# Varying an antibody Fv against a bacterial MpsC domain protein

## The starting design

The starting design is an antibody Fv set against a mostly helical surface of its target, a bacterial Na+-translocating membrane potential-generating system MpsC domain-containing protein.

Target sequence: MTKGQIEAKISEAVSKFEIEYMGRGPKQIKTIITEDIIVVRLIGFLSPTEKKLAQTKEGIELIKKVRATLFENAKDDLANLIKQVIDVDIAGIYSDVNTVNGEKVIVITLNENLEKKLSQ

Starting design: VH: QVQLVQSGAEVKKPGASVKVSCKASGYIGISAFIHWVRQAPGQGLEWMGYIVLRTSITKYNEKFKGKATMTSDTSASTAYMELSSLRSDDTAVYYCARTDADEGLGMAYWGQGTTVTVSS VL: DIVMTQSPSTLSASVGDRVTITCKASQSIGDFLAWYQQKPGKAPKLLISDATTLQSGVPSRFSGSGSGTEFTLTISSLQPDDFATYFCQQYYSLPYTFGQGTKLEIK

Here is the predicted structure of the unmutated complex.
Amino acid sequence: MTKGQIEAKISEAVSKFEIEYMGRGPKQIKTIITEDIIVVRLIGFLSPTEKKLAQTKEGIELIKKVRATLFENAKDDLANLIKQVIDVDIAGIYSDVNTVNGEKVIVITLNENLEKKLSQ
Amino acid sequence: QVQLVQSGAEVKKPGASVKVSCKASGYIGISAFIHWVRQAPGQGLEWMGYIVLRTSITKYNEKFKGKATMTSDTSASTAYMELSSLRSDDTAVYYCARTDADEGLGMAYWGQGTTVTVSS
Amino acid sequence: DIVMTQSPSTLSASVGDRVTITCKASQSIGDFLAWYQQKPGKAPKLLISDATTLQSGVPSRFSGSGSGTEFTLTISSLQPDDFATYFCQQYYSLPYTFGQGTKLEIK
């Protein structure tokens, strides 16, 4: 498979994860493989209620805490879904929510250079 | 069809405790906030706090810290509020309520209320 | 705590009347305000959120206006089903607070 095909399959896996474990999917997902890192941007991630809540400092803190808690509870399941698409070990998974634009980023670090492996 | 069904009325003596349940049926979003609101006889509404059902993250009205303890059981889709060291002025109807994840922060769904009577 | 003050405390009106209930916040709350209707022995019912947004299933004779510190609930043509107590509520900052209520009575 090409790098672009793998990126598309990772986007599909993350979409299924967000629907199954988080209750709804984003409007758009963009995935980039670079060196030993996978970056996934989830656009249109926050609900209308969460966007309203994010207009206050207390609401921003609550959203980040809730979303971080849910992600940590399901993190191993996400790792397993990604491993079905890629043939390298995962070193770490990180995420954060941007409450200003309603986007989420997931960063997956790998034990090898996947980009180079796919070019061979 | 979201419904919130609360446990039945309670009659207690001063110094006792009571645990009120609020069972959510129908689809509940993973960021659902279960609020607790009290109404003493002939009085207005008073917000006591909320719990996020899926994560057990809580926020309390400071007035009720030490009086009220909110918990949740995600597997049973149930929130609980325990009132300790009951006094006669704790006599009230206690409501649970929640927001709609796809609409603003208004409390769109309400339980039927649980009457707690504290008398000697 | 943000104090929500409603006026009037009691309002007598007849079917067909236009009525207005006012809610004042002790500090700016933007549009972070809801209106509820409550009938005796029943849970409150959400009418309006975000100061002006009519909740699904609520009759169009109900409307909300205002922002900042002053808000109004208006019923354009009062119906028999509308005799109830009305509460405003701010959700701008913790603790969330309600107004003391306005009882709307039949004249």

All structures and binding effects here are computed by a model, not measured. Residues are numbered sequentially along each chain, not by an antibody scheme.

Heavy-chain I30 and F33 in CDR-H1, together with CDR-H2, cover a hydrophobic patch formed by target M22, L53, L62, V66 and L70. The backbone of CDR-H3 hydrogen-bonds to target T49, with heavy-chain L105 alongside. Light-chain D31 and D50 form salt bridges with target K52, while light-chain F32 and Y92 rest against target T56.

Each variant is built on the best design so far, called the reference, and compared with it.

## Heavy-chain T55V

Heavy-chain T55V is predicted to strengthen binding. The CDR-H2 threonine lies against target T69 and L70, and valine keeps both neighbours while also reaching target V66. The two side chains are nearly the same shape, but valine has a methyl in place of the hydroxyl, which plausibly suits this largely nonpolar helix face. The variant becomes the reference.

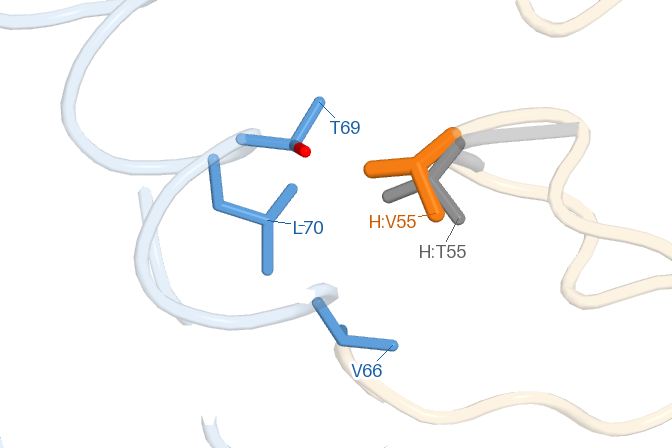
Heavy-chain T55V, with the old side chain in gray, the new one in orange, and target V66, T69 and L70 in blue. Here and below, any dashes link polar atoms that lie close in one sampled model; a bond that most other predictions lack is treated as absent in the text.

## Heavy-chain L105Q

With heavy-chain L105Q, the Fv is expected to be a much weaker binder. The CDR-H3 leucine nestles among target T49, K52 and L53, whereas glutamine retains only L53. A lysine offers a long hydrocarbon stem as well as a charge, so this site probably rewards a branched, nonpolar side chain over a flexible amide. Leucine stays.

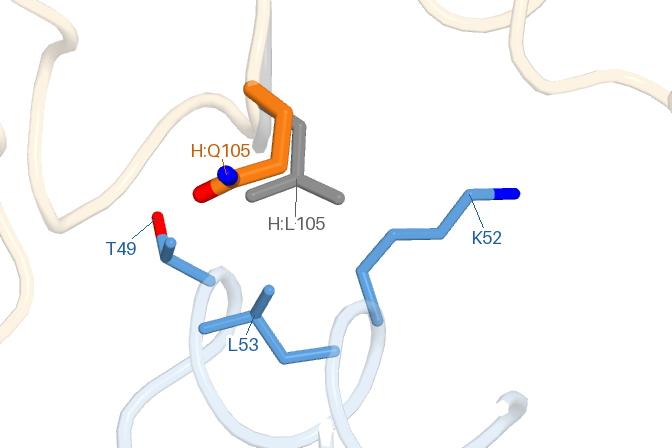
Heavy-chain L105Q beside target T49, K52 and L53.

## Heavy-chain A101D

The model finds heavy-chain A101D advantageous. Alanine hydrogen-bonds to target T49 through its backbone, including a bond to the target's own backbone. Aspartate preserves this arrangement and adds contact with S47 in a target loop. The gain may come from extending CDR-H3 toward a polar neighbour without disturbing the existing bonds. D101 joins heavy-chain V55 in the reference.

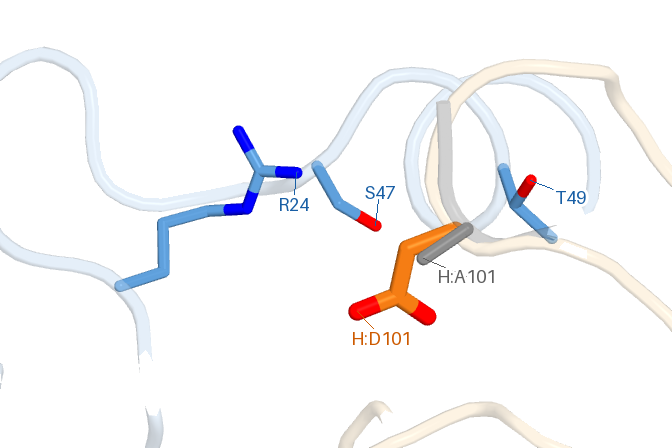
Heavy-chain A101D with target R24, S47 and T49.

## Heavy-chain I30A+S31T and light-chain D50Y

Combining heavy-chain I30A+S31T with light-chain D50Y makes the Fv far less likely to bind, by the model. In the reference, heavy-chain I30 sits against target M22, R67 and L70, heavy-chain S31 grazes target S47, T49 and E50, and light-chain D50 pairs with target K52.

The variant cannot be placed reliably on the target, so its contacts are unknown. Shrinking a hydrophobic side chain and removing a salt-bridging charge are both plausible costs, but neither is tested alone. The reference is unchanged.

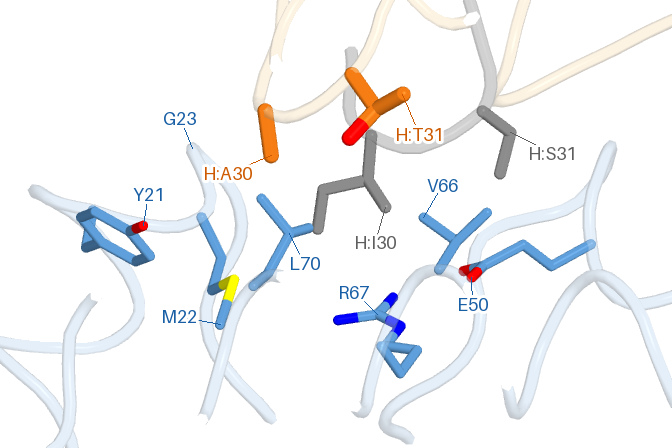
Heavy-chain I30A+S31T laid onto the reference pose, near target M22, E50, R67 and L70.

## Heavy-chain Y27E+I30V+S31D

Heavy-chain Y27E+I30V+S31D, all in CDR-H1, is predicted to weaken binding. Y27 only brushes target M22 and G23 in the reference, and glutamate finds no lasting partner. V30 keeps the isoleucine's neighbours. The new aspartate hydrogen-bonds to target S47 and meets T49 and E50, while heavy-chain D101 loses its own contact with S47.

The aspartate at position 31 also puts a negative charge close to target E50. That repulsion may outweigh the added hydrogen bond, although the other mutations could contribute. None is kept.

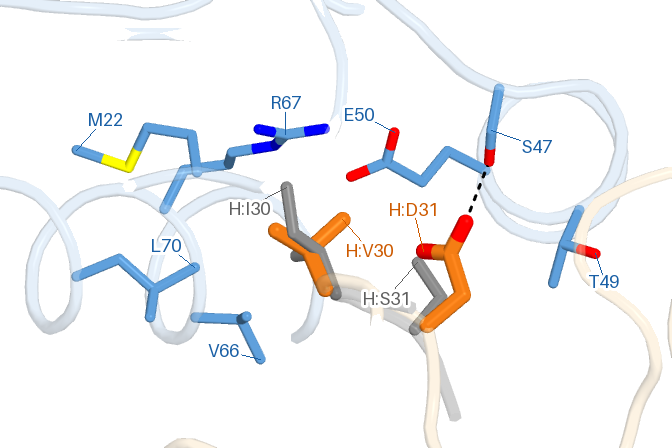
Heavy-chain I30V+S31D among target M22, S47, T49, E50, R67 and L70.

## Heavy-chain D100N and light-chain F32Y+Y92W

Heavy-chain D100N together with light-chain F32Y+Y92W is predicted to be severely damaging. Beforehand, the D100 backbone bonds to target T49, F32 lies across target K52, Q55 and T56, and Y92 also touches T56. Afterwards, the model finds no dependable arrangement for the complex, so contacts cannot explain the loss. Each substitution looks conservative, yet together they remove a charge and enlarge both aromatic side chains. The variant is set aside.

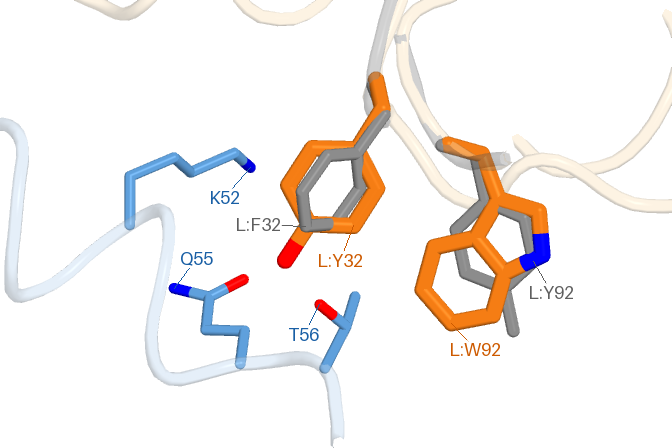
Light-chain F32Y+Y92W superimposed on the reference pose, with target K52, Q55 and T56.

## Heavy-chain D101S+D102E+G106A

The CDR-H3 variant heavy-chain D101S+D102E+G106A is expected to be a weaker binder. Serine maintains the backbone bonds to target T49 but gives up target S47. Glutamate at 102 preserves the aspartate's salt bridge with target R24, and position 106 makes no consistent contact as either glycine or alanine. The lost S47 contact is the visible difference, though replacing a glycine can also restrict a loop. The reference stands.

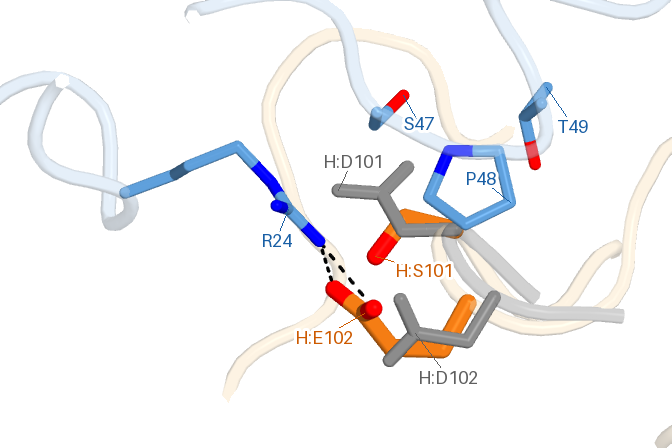
Heavy-chain D101S+D102E facing target R24, S47, P48 and T49.

## Light-chain F32Q

Light-chain F32Q leaves the Fv less likely to bind, by the model. The CDR-L1 phenylalanine spreads its ring over target K52, Q55 and T56, and glutamine trades that coverage for a hydrogen bond to Q55. Even polar residues offer carbon surface to a ring, and a hydrogen bond that competes with water seems a poor exchange for it. Phenylalanine is retained.

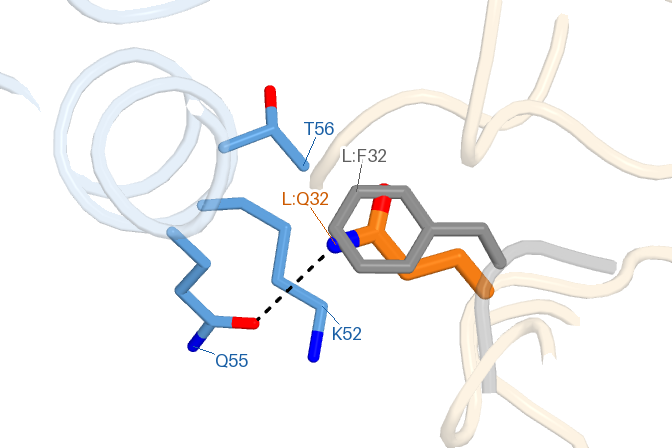
Light-chain F32Q next to target K52, Q55 and T56.

## Heavy-chain D101S

On its own, heavy-chain D101S is predicted to weaken binding. Again the backbone bonds to target T49 survive and the contact with target S47 disappears. This mutation is therefore enough to cause a loss without heavy-chain D102E+G106A, though that does not prove those harmless. Both alanine and serine fall short of aspartate, suggesting that its reach or charge matters. D101 remains.

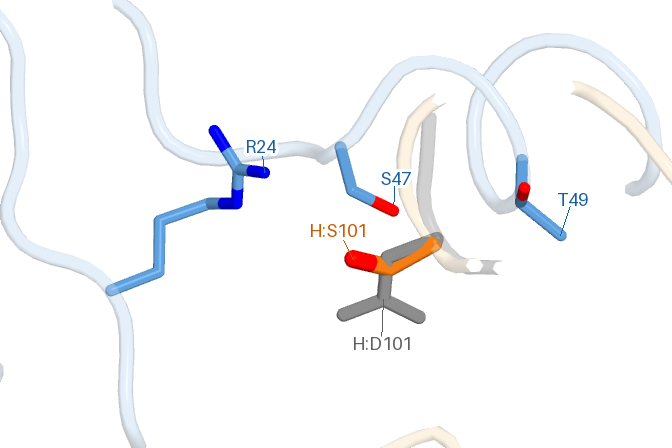
Heavy-chain D101S with target R24, S47 and T49.

## Heavy-chain S31L+V52L+V55T

Heavy-chain S31L+V52L+V55T is expected to give a stronger binder. Where serine only skims the surface, L31 settles against target T49, E50, L53 and V66. Position 52 switches its contact from target V66 to L62, and the restored T55 touches target V66, T69 and L70 just as valine does. The backbone of heavy-chain D101 also gains a hydrogen bond to target S47.

Better filling by L31 is an attractive explanation, but no variant isolates it. Nor does the result show that threonine now beats valine at 55, since a combination can hide a cost. All three mutations pass into the reference.

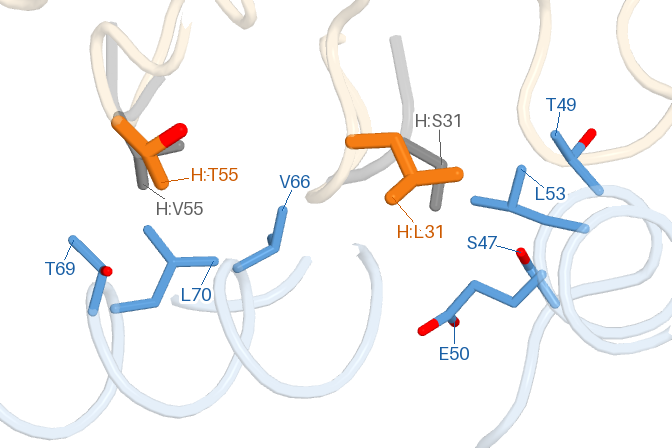
Heavy-chain S31L+V55T with target T49, E50, L53, V66, T69 and L70.

## Heavy-chain L52Y

The prediction for heavy-chain L52Y is weaker binding. Leucine contacts target L62, while tyrosine lies against V66 and L70 instead. Its neighbours change too: heavy-chain I30 loses target L70, and heavy-chain L31 loses target L53 and V66. New contacts from heavy-chain F33 and D102 evidently do not compensate. The larger ring appears to compete for surface that CDR-H1 already covers, and leucine is kept.

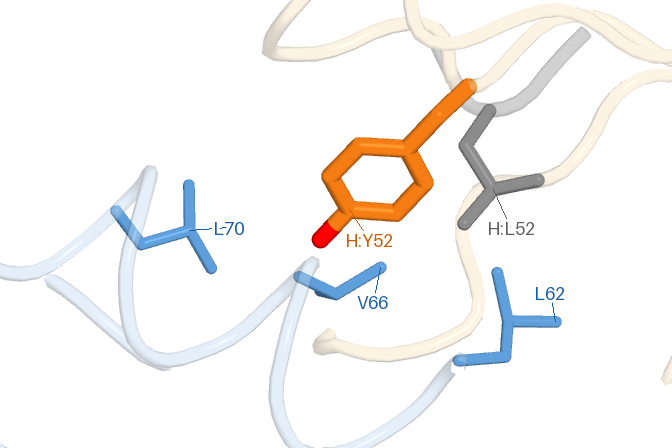
Heavy-chain L52Y alongside target L62, V66 and L70.

## Light-chain D31S

Light-chain D31S is predicted to be damaging. Aspartate forms a salt bridge with target K52, which serine reduces to a hydrogen bond. Because the partner is the same, the comparison suggests that complementary charge matters here beyond simple polarity. The reference keeps its aspartate.

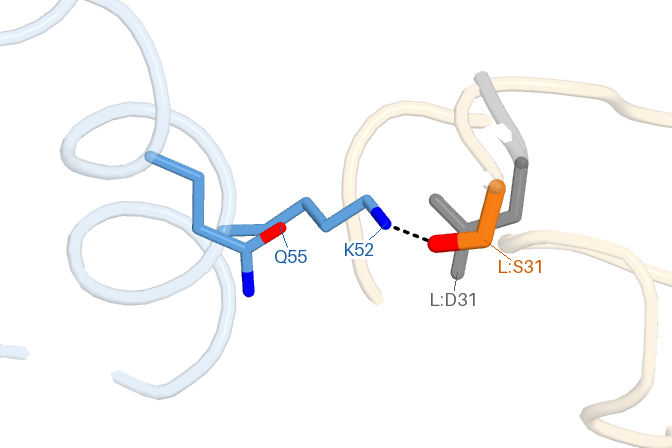
Light-chain D31S near target K52 and Q55.

## Heavy-chain R54F

Heavy-chain R54F is tolerated, with predicted binding about unchanged. Arginine hydrogen-bonds to the backbone of target Y21 and leans on L70. Phenylalanine makes only glancing contact with L70, and heavy-chain I30 loses touch with target E50. The contacts do not explain why these losses cost so little. With no clear gain, the reference keeps R54.

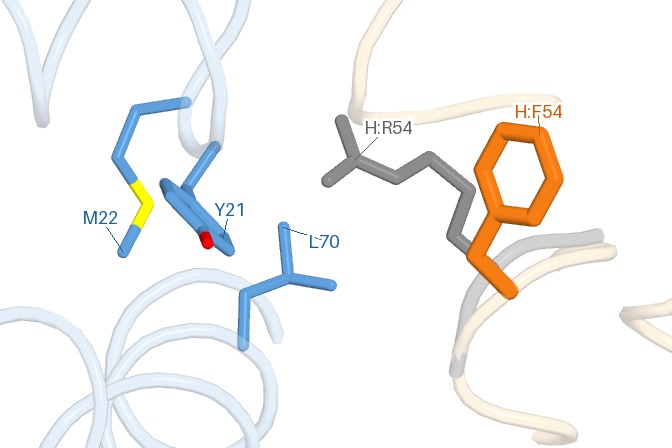
Heavy-chain R54F beside target Y21, M22 and L70.

## Heavy-chain Y50F+T55N+D101S

By the model, heavy-chain Y50F+T55N+D101S is far less likely to bind. In the reference, Y50 scarcely reaches target L62, T55 rests on target V66, T69 and L70, and the D101 backbone bonds to target S47 and T49. The variant yields no trustworthy placement to compare. D101S is already unfavorable alone in an earlier reference, and asparagine may be too polar for position 55, but the loss cannot be apportioned. Nothing is carried forward.

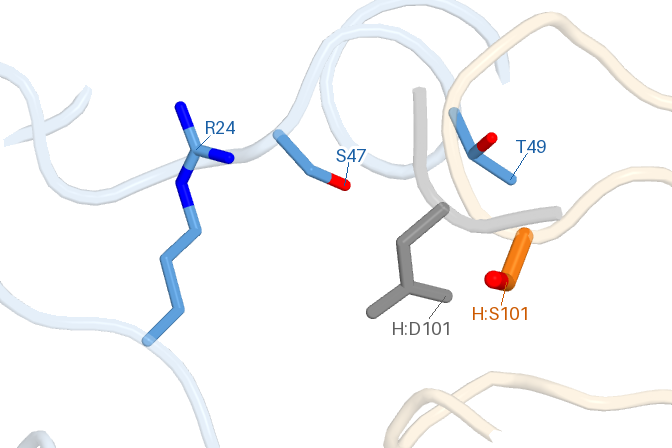
Heavy-chain D101S from this combination, with target R24, S47 and T49.

## Heavy-chain I30D+T55L+G104N

Heavy-chain I30D+T55L+G104N is predicted to weaken binding greatly. I30 spans target M22, E50, R67 and L70, but aspartate holds only L70. L55 loses target T69, and N104 lacks the glycine's backbone bond to target T49. Elsewhere, heavy-chain R54 lets go of target Y21 and L70, and heavy-chain D100 loses its bond to T49, although light-chain L94 picks up target E58.

Such widespread changes suggest a shifted interface, perhaps from placing a charge on the hydrophobic patch or adding a side chain to a close-fitting loop. The reference is retained.

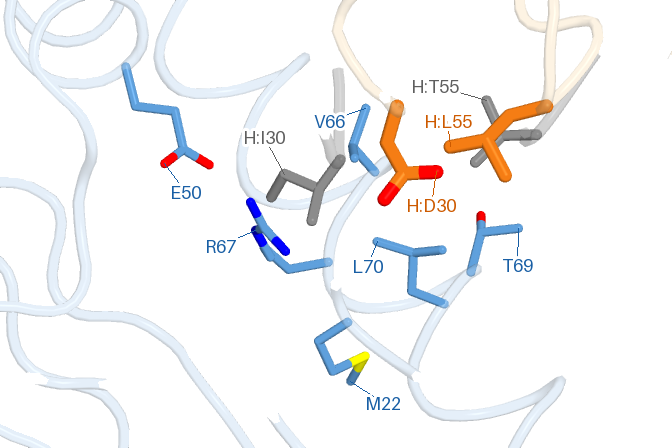
Heavy-chain I30D+T55L among target M22, E50, V66, R67, T69 and L70.

## The resulting design

The best design overall comes from the heavy-chain S31L+V52L+V55T variant. Because position 55 returns to threonine, it differs from the start only by heavy-chain S31L+V52L+A101D. It is expected to be a much stronger binder than the start, and its interface is modelled with confidence.

Final design: VH: QVQLVQSGAEVKKPGASVKVSCKASGYIGILAFIHWVRQAPGQGLEWMGYILLRTSITKYNEKFKGKATMTSDTSASTAYMELSSLRSDDTAVYYCARTDDDEGLGMAYWGQGTTVTVSS VL: DIVMTQSPSTLSASVGDRVTITCKASQSIGDFLAWYQQKPGKAPKLLISDATTLQSGVPSRFSGSGSGTEFTLTISSLQPDDFATYFCQQYYSLPYTFGQGTKLEIK

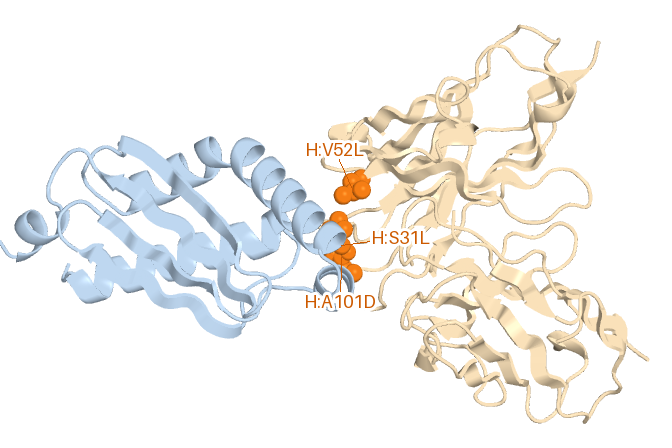
The whole final complex, with the target in pale blue, the binder in pale orange and side chains that differ from the start as orange spheres.

## What this target wants from a binder

Over the target's hydrophobic patch, the predictions favor medium-sized aliphatic side chains: heavy-chain I30, L31 and L52, with valine or threonine at 55. Much of that evidence comes from combined mutations. Heavy-chain position 54 accepts either arginine or phenylalanine.

Around target S47 and T49, they favor a CDR-H3 that keeps its backbone hydrogen bonds, with aspartate at heavy-chain 101 and leucine at 105. Target K52 is best matched by negative charge, supplied by light-chain D31 and D50, with the ring of light-chain F32 alongside.

The predictions argue against glutamine at heavy-chain 105 or light-chain 32, serine at heavy-chain 101 or light-chain 31, and a bulky tyrosine at heavy-chain 52. Less certainly, they also discourage acidic residues at heavy-chain 30 and 31, near the hydrophobic patch and target E50.